# Tuning an Antibody Fv Against a PTS Sugar Transporter Subunit IIA

The target is the PTS sugar transporter subunit IIA from Sneathia, and the binder is an antibody Fv. Every structure and every verdict on binding below comes from computation; none was measured in an assay.

Target sequence: MYGVIVTAHGSLATGLESALKLVNGEMKNVKYCNFLETYTSEDIKEKIKKAIQELEDYEGIFILTDIMGGTPSNQAVLLSQNEKNIKVLGGVNFSMLYAAANAEGNMEVALKDILEEFKEVIGYFGQEEKSSEQALFSDGI

Starting Fv, with VH and VL each numbered sequentially from its own first residue: VH: EVQLQESGTELVKPGASVKISCKASGYIFTSSRSHWVKQRPEQGLEWIGYIDPFNFFTKYNEKFKVKATLTADQSSSTAYMQLNSLTSEDSAVYFCKRNFFGEDSYEYWGQGTTLTVSS VL: DIELTQSPSSLSASLGGKVTITCKASQDVYGYLGWYQHKPGKGPRLLIHYASKLQPGIPSRFRGSGSGRDYSFSISNLEGGDIATYYCLQYSSGYTFGGGTKLEIK

Predicted starting complex, target first:
Amino acid sequence: MYGVIVTAHGSLATGLESALKLVNGEMKNVKYCNFLETYTSEDIKEKIKKAIQELEDYEGIFILTDIMGGTPSNQAVLLSQNEKNIKVLGGVNFSMLYAAANAEGNMEVALKDILEEFKEVIGYFGQEEKSSEQALFSDGI
Amino acid sequence: EVQLQESGTELVKPGASVKISCKASGYIFTSSRSHWVKQRPEQGLEWIGYIDPFNFFTKYNEKFKVKATLTADQSSSTAYMQLNSLTSEDSAVYFCKRNFFGEDSYEYWGQGTTLTVSS
Amino acid sequence: DIELTQSPSSLSASLGGKVTITCKASQDVYGYLGWYQHKPGKGPRLLIHYASKLQPGIPSRFRGSGSGRDYSFSISNLEGGDIATYYCLQYSSGYTFGGGTKLEIK
Repeated sequence: MYGVIVTAHGSLATGLESALKLVNGEMKNVKYCNFLETYTSEDIKEKIKKAIQELEDYEGIFILTDIMGGTPSNQAVLLSQNEKNIKVLGGVNFSMLYAAANAEGNMEVALKDILEEFKEVIGYFGQEEKSSEQALFSDGI
Repeated sequence: EVQLQESGTELVKPGASVKISCKASGYIFTSSRSHWVKQRPEQGLEWIGYIDPFNFFTKYNEKFKVKATLTADQSSSTAYMQLNSLTSEDSAVYFCKRNFFGEDSYEYWGQGTTLTVSS
Repeated sequence: DIELTQSPSSLSASLGGKVTITCKASQDVYGYLGWYQHKPGKGPRLLIHYASKLQPGIPSRFRGSGSGRDYSFSISNLEGGDIATYYCLQYSSGYTFGGGTKLEIK
């Protein structure tokens, strides 16, 4: 079982917490670090560092960030260099959070599974689907 | 109290399909994966796959990718497994369960569904 | 796929004795290996995870060890309640059970 840290600009991290609580209930393995308008990079670094310490008993930690190369992401990457199994992801959404919170097994395999689940649930509602039904209703039929 | 109630014993003909159910109660159904495990009396346990009942993502043991189809119904808190093109090799007890590991997980298994494929 | 070779397939031992079961993986599982107890008429019960970590409420006479591909499980001070089939489970990549070890007392 892995610890999870969500860190993002504004209140996005606690916004995802609100949604996760509604769907899953309380998740003890997940911590949330908002990068608020008044924060410096040192402020968010200290919040992430504290969250890492609170999750030290887990097999490893996934840090989910909103924007690759943003301040929360950069501080998470720097902190990961001096810690055991820590992986930093960008582009967090609700499905990524859900998958990370439930991840098991080898961390490299778990990382691939989180990304696969994240990618497979992205889509839109319309007349074109990638199912066998969509193939049946294509122009060639 | 956490409970996983499986559908009852099934007797089916070769070549048919069967759909086994697993109704969850006592926890938030979308809070954990629903796993399926095959037990043969002399051969032990095999993991079939899981479904995330929140977003319906599935992951299968490669051995079962064609044999099994996993689905879930959030409104009834029920996971399903369909087994296709049944043969005598599919005669087994099938268990559903929550995640294998978790901080607050109590290890809960369904009672098992016995499937007999008559020749 | 990762295969697990569990040995022996069956054991007979005396009350108060000690038994050891081995599990060899076809590739490194990085310590992601658990041990299950399965008694007739009950669902399997997890005893040990991450090679050596006891589950809450499991007596310390159950012990796991190993790394890489090679893992072992032992039960000391055998009791009649230990009559069961024991399985290793790798969860490094997917989930694979060993073939099982049937333990009998006397």

## VH S31G and VL Y32H

The first candidate carries two mutations, S31G in CDR-H1 and Y32H in CDR-L1. The pair is favored by the calculation over the starting design, with a plain gain. On the heavy chain, S31 packs against target N24, and G31 leaves only faint contact there. On the light chain, Y32 hydrogen-bonds to target Y2 and lies against E59, G105 and N106. H32 gives up Y2, hydrogen-bonds to E59 and to the backbone of G105, and stays against G105 and N106. Histidine can carry positive charge, which may suit the acidic E59, but the two mutations are not separated. Both are carried forward, and this candidate becomes the incumbent.

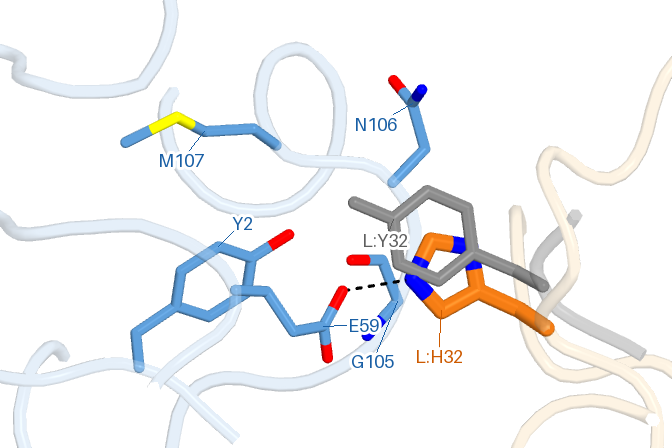
Close-up of VL Y32H, with the old side chain in gray, the new one in orange and target residues including Y2, E59, G105 and N106 in blue. Each close-up shows one of several predicted models, with close polar atoms joined by dashes; only those that persist from model to model count as bonds in the text.

## VH G31W, VH F54A and VL Y95K

Here G31W in CDR-H1 and F54A in CDR-H2 join Y95K in CDR-L3. Predicted binding is far weaker than the incumbent's, and none of the three is kept. In the incumbent, G31 hardly touches the target, F54 packs on V23, F94 and Y98, and Y95 hydrogen-bonds to target E104. The model cannot place the new side chains with confidence, so their contacts can't be read. One likely cost is at position 54, where alanine is too small to replace phenylalanine's hydrophobic packing, though the mutations are not tested apart.

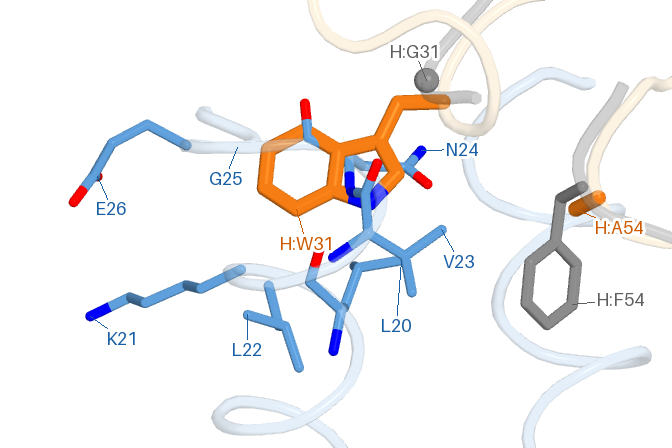
Close-up of VH G31W and F54A, the variant laid onto the earlier design's pose, with target residues including V23 and N24.

## VH F57L, VH K59R and VL Y50K

This candidate changes two CDR-H2 residues, F57L and K59R, and one in CDR-L2, Y50K. The combination is disfavored by the calculation, and the incumbent stands. F57 lies across target E116, E117 and E120; L57 keeps E117 and E120 but loses E116. R59 preserves the salt bridge that K59 makes with D113. On the light chain, Y50 hydrogen-bonds to E59 and to the backbone of M1, while K50 swaps these for a salt bridge with E59. Away from the mutated sites, VH N55 loses its hydrogen bond to E117. Leucine's smaller, non-aromatic side chain probably covers this patch less well, but the lysine could also be responsible.

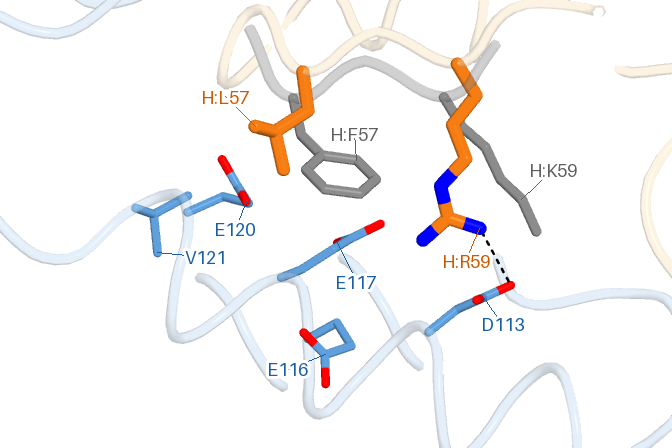
Close-up of VH F57L and K59R, with target residues including D113, E116, E117 and E120.

## VH F54L and VH E103P

F54L in CDR-H2 is paired with E103P in CDR-H3. The pair is predicted to be neutral, so the incumbent is retained. L54 packs on the same V23, F94 and Y98 as F54 did, which fits one hydrophobic side chain standing in for another. E103 hydrogen-bonds to target Y58 and packs on it; P103 gives that up for a faint touch on M1. Losing the Y58 contact has no visible cost in the prediction, unless L54 offsets it.

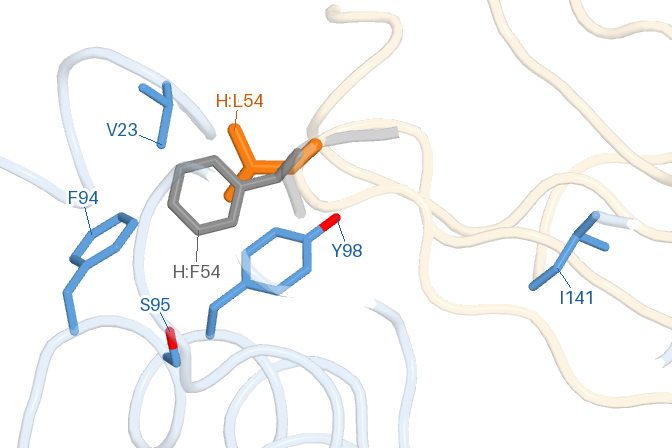
Close-up of VH F54L, with target residues including V23, F94 and Y98.

## VH F29Y, VH F54L and VH N55T

Three heavy-chain mutations come together: F29Y in CDR-H1, with F54L and N55T in CDR-H2. Predicted binding is plainly stronger, and all three are carried into a new incumbent. F29 has no steady contact with the target, whereas Y29 packs on N24 and G25. L54 again covers V23, F94 and Y98. T55 keeps N55's hydrogen bond to E117 and its packing on V121, and adds packing on Y98 and E117. The whole pose also shifts: the backbone of G31 now hydrogen-bonds to Y98, while R33 loses a salt bridge with E117. Tyrosine's new contact is a plausible contributor, but the gain belongs to the set.

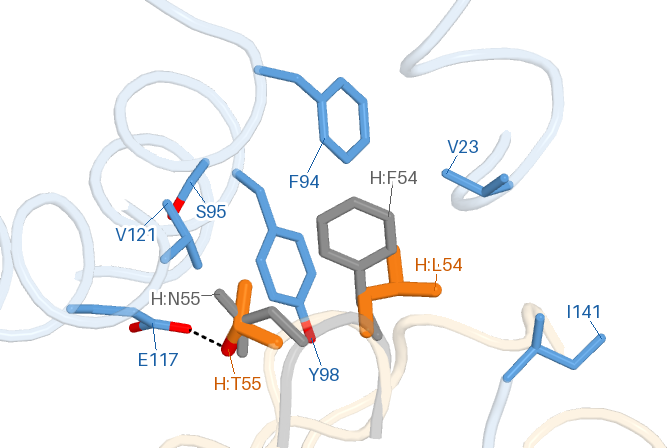
Close-up of VH N55T and F54L, with target residues including V23, F94, Y98 and E117.

## VH R33N and VL Y50F

R33N in CDR-H1 is combined with Y50F in CDR-L2. The candidate is predicted to be strongly deleterious, and neither mutation is kept. In the incumbent's shifted pose, R33 makes only light contact with target N102, E104 and E117; N33 makes no steady contact at all. F50 packs on E59 just as Y50 did. Those modest changes don't fully explain so large a drop. The likeliest inference is electrostatic, since asparagine removes a positive charge from beside two acidic target residues.

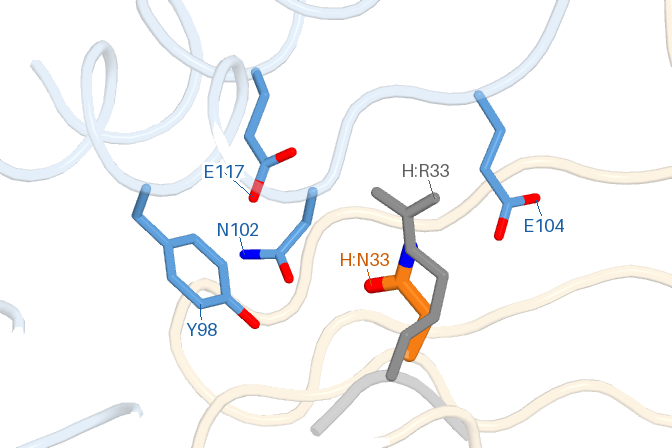
Close-up of VH R33N, with target residues Y98, N102, E104 and E117.

## VH G31L, VL Y50N and VL Y95R

This candidate has G31L in CDR-H1, Y50N in CDR-L2 and Y95R in CDR-L3. Against the incumbent, its predicted binding is weaker, and the mutations are dropped. The backbone of G31 hydrogen-bonds to V23 and Y98, and L31 has no steady contact with the target. N50 loses the packing on E59. R95 replaces tyrosine's hydrogen bond and packing at target E104 with a salt bridge, and VH R33 regains its salt bridge with E117. Even with those added charge pairs the prediction falls, perhaps because leucine's bulk does not fit where glycine sits.

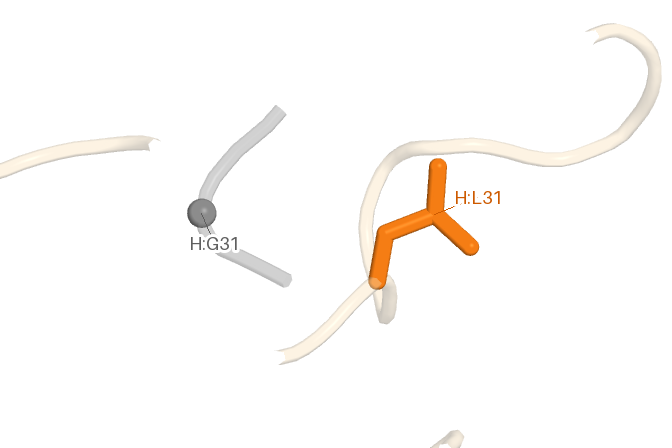
Close-up of VH G31L, the old binder laid onto the new pose, with no target residue close enough to be drawn.

## VH T30M, VH E103P and VH D104E

T30M in CDR-H1 appears with E103P and D104E in CDR-H3. The set is favored by the calculation, with a plain gain, and becomes the new incumbent with all three mutations carried forward. M30 keeps the backbone pairing with V23 and packs its side chain on V23 and I141. E103 had met K28 through packing and a backbone hydrogen bond; P103 packs on G25 and E26 instead. D104 makes no steady contact, while the binder's E104 forms a salt bridge with target K28, perhaps because its side chain is longer. The pose shifts too, and R33 now pairs with the target's own E104. L54 keeps Y98 but loses V23 and F94. The gain can't be assigned to one mutation.

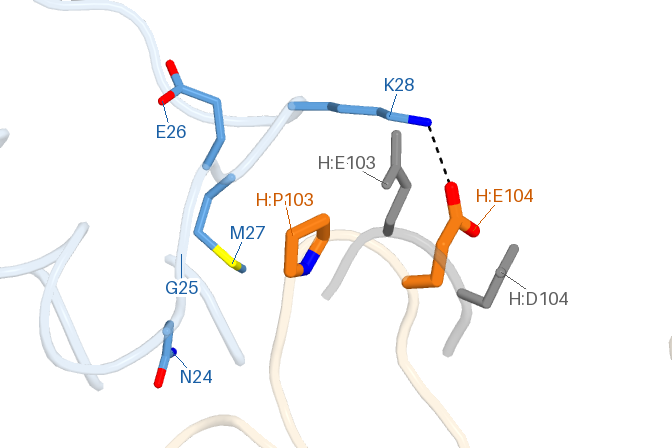
Close-up of VH E103P and D104E, the old binder laid onto the new pose, with target residues including G25, E26 and K28.

## VH D52S, VH F57K and VH G102Q

The mutations are D52S and F57K in CDR-H2 and G102Q in CDR-H3. Together they weaken predicted binding, and the incumbent stays. On paper the contacts look good. S52 hydrogen-bonds to E117, where D52 had placed like charges close together. K57 forms a salt bridge with E116, and Q102 reaches E26, M27 and K28, which G102 hardly touched. Against that, R33 loses its salt bridge with target E104, and F57's packing on E120 is gone. The new contacts do not explain the result; losing the aromatic ring at 57 is one possible cost.

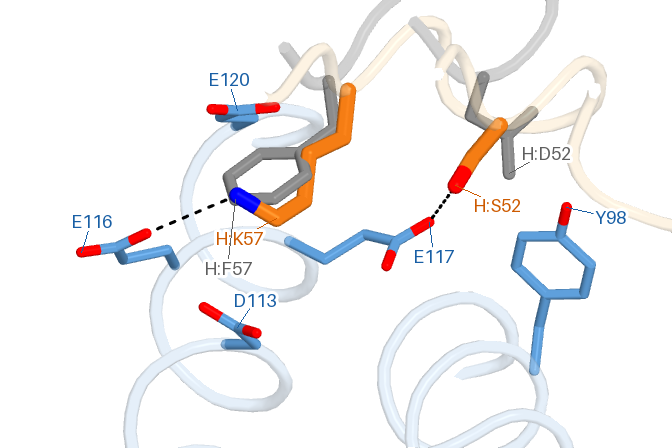
Close-up of VH F57K and D52S, with target residues including Y98, E116, E117 and E120.

## VH R33N, VH G102E and VL Y30D

R33N returns, now with G102E in CDR-H3 and Y30D in CDR-L1. Predicted binding is far weaker, and nothing is carried forward. In the incumbent, R33 hydrogen-bonds to the backbone of N102 and forms a salt bridge with target E104, while Y30 packs on N106. The new side chains have no reliable modelled position, so the old contacts are the only guide. Removing arginine's charge opposite target E104 probably hurts, with the other two mutations possibly adding to the loss.

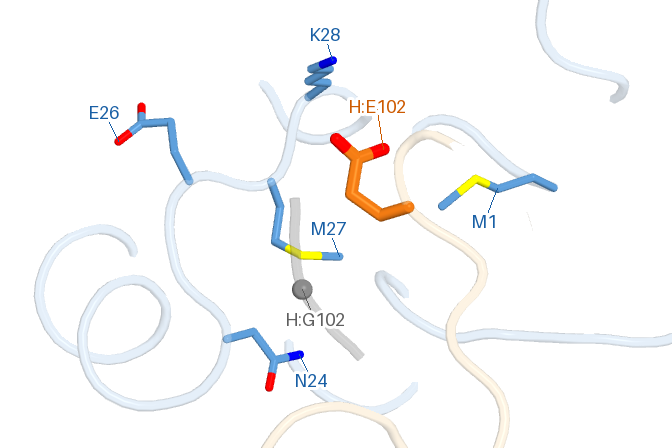
Close-up of VH G102E, the variant laid onto the earlier design's pose, with target residues including E26, M27 and K28.

## VH Y29H, VH F56Y and VL Y30D

Y29H in CDR-H1, F56Y in CDR-H2 and Y30D in CDR-L1 make up this candidate. It is disfavored by the calculation, and the incumbent remains. H29 keeps N24 and G25, hydrogen-bonding to the backbone of G25, but loses V23. F56 packs on L136 and F137, and Y56 loses both. D30 loses the packing on N106, where a small acidic side chain is a poor substitute for an aromatic one. The pose shifts as well, moving R33's salt bridge from E104 to E117, so no single cause stands out.

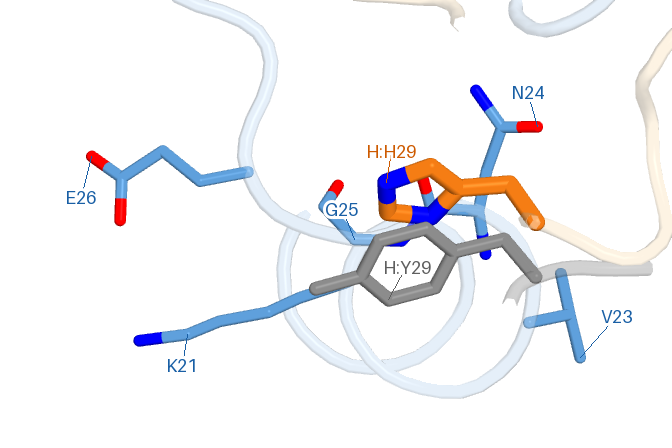
Close-up of VH Y29H, with target residues including V23, N24 and G25.

## VL Y50M and VL Y95H

Both mutations are on the light chain, Y50M in CDR-L2 and Y95H in CDR-L3. The pair is predicted to be deleterious, and the incumbent is unchanged. Y50 packs on M1 and hydrogen-bonds to its backbone; M50 only grazes E59. Y95 packs on target E104 and hydrogen-bonds to it, and H95 scarcely reaches it. The loss of tyrosine's polar and aromatic contacts at both sites fits the result, although a shift in pose also costs R33 its salt bridge with E104.

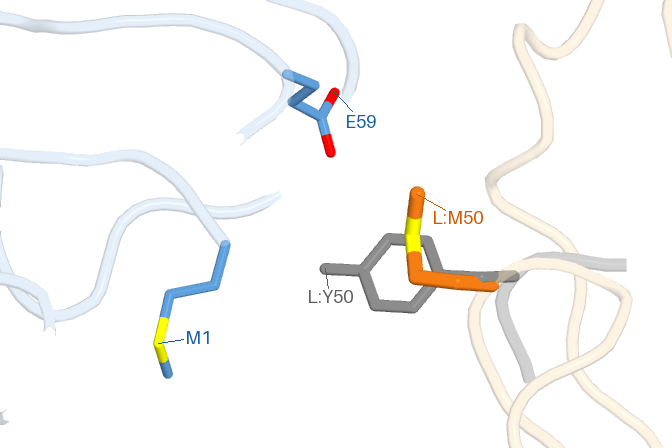
Close-up of VL Y50M, with target residues M1 and E59.

## VH M30L, VH F56G and VL Q55E

M30L in CDR-H1, F56G in CDR-H2 and Q55E in CDR-L2 form the next set. Its predicted binding is about level with the incumbent's, which is kept. L30 retains the backbone pairing and packing at V23 but loses I141. G56 gives up F56's contacts with L136 and F137, and position 55 of VL has no steady contact either way. Leucine and methionine are both hydrophobic, so a similar result at position 30 is reasonable. The contacts F56 makes appear to contribute little, unless another change compensates.

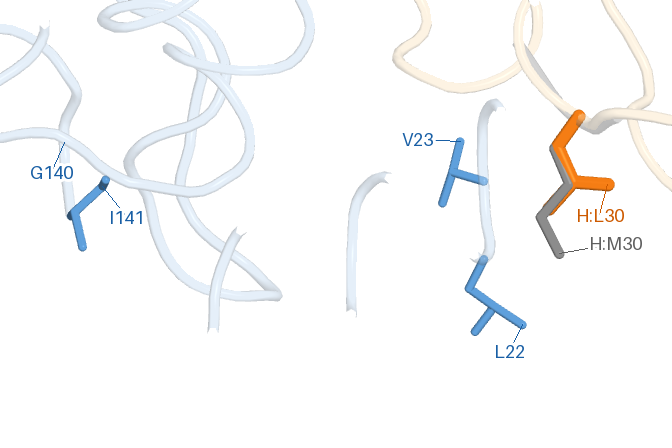
Close-up of VH M30L, with target residues including V23 and I141.

## VH L54M, VH F101H and VL H32Y

L54M in CDR-H2 and F101H in CDR-H3 accompany H32Y, which restores the starting residue in CDR-L1. Predicted binding is far weaker, and the incumbent holds. M54 packs on Y98 and also V23, so this site shows no obvious loss. F101 packs on Y98 and N102, but H101 moves to M1. Y32 keeps E59, G105 and N106 and adds Y2. R33 loses both its contact with N102 and its salt bridge with target E104. Replacing hydrophobic F101 with a more polar ring may be part of the cause, but the mutations are not separated.

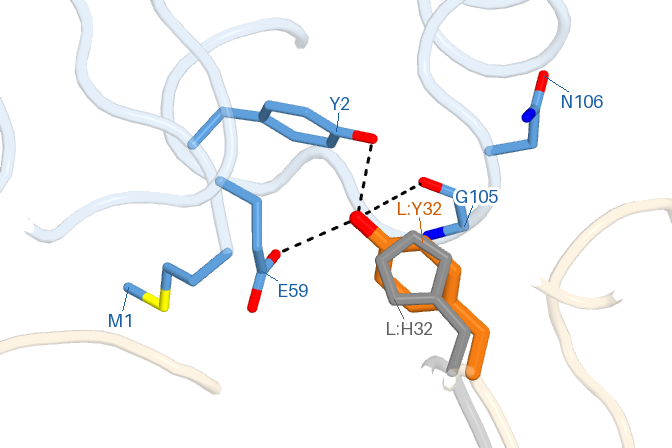
Close-up of VL H32Y, with target residues including Y2, E59, G105 and N106.

## The final design

The best design is the incumbent that arose from T30M, E103P and D104E. It also carries VH F29Y, S31G, F54L and N55T, and VL Y32H. Its predicted binding is far stronger than the starting design's, and its modelled interface is confident.

Final Fv, VH and VL: VH: EVQLQESGTELVKPGASVKISCKASGYIYMGSRSHWVKQRPEQGLEWIGYIDPLTFFTKYNEKFKVKATLTADQSSSTAYMQLNSLTSEDSAVYFCKRNFFGPESYEYWGQGTTLTVSS VL: DIELTQSPSSLSASLGGKVTITCKASQDVYGHLGWYQHKPGKGPRLLIHYASKLQPGIPSRFRGSGSGRDYSFSISNLEGGDIATYYCLQYSSGYTFGGGTKLEIK

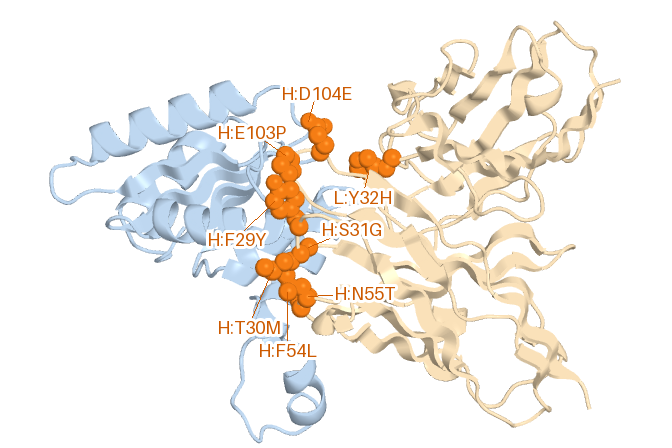
The whole final complex, target pale blue and binder pale orange, with the side chains that differ from the start shown as orange spheres.

## What this target wants from a binder

The clearest signal is at VH 33. The predictions favor arginine, which can pair with target E104 or E117; asparagine fails badly in two different combinations. At VH 57 they favor phenylalanine over the acidic helix of E116, E117 and E120. Leucine and lysine both accompany weaker predictions, so adding positive charge is not enough by itself.

On the light chain, tyrosine is the safest choice at 50 and 95. Every replacement tried there sits in a losing combination, including lysine and arginine that gain salt bridges. Tyrosine at 30 also looks preferable to aspartate. At 32, histidine is favored over tyrosine in both directions tested, always alongside other mutations.

Around V23, N24 and Y98, the predictions favor tyrosine at VH 29, a hydrophobic residue such as methionine or leucine at 30, glycine at 31 and leucine at 54. Bulky residues at 31 are best avoided. In CDR-H3, phenylalanine at 101 and glutamate at 104, facing K28, belong to the best design, though neither is isolated. VH 56 looks more tolerant, since glycine there came with no predicted loss. The broader caution is that a new salt bridge or hydrogen bond does not guarantee stronger predicted binding if it displaces a well-fitted aromatic side chain.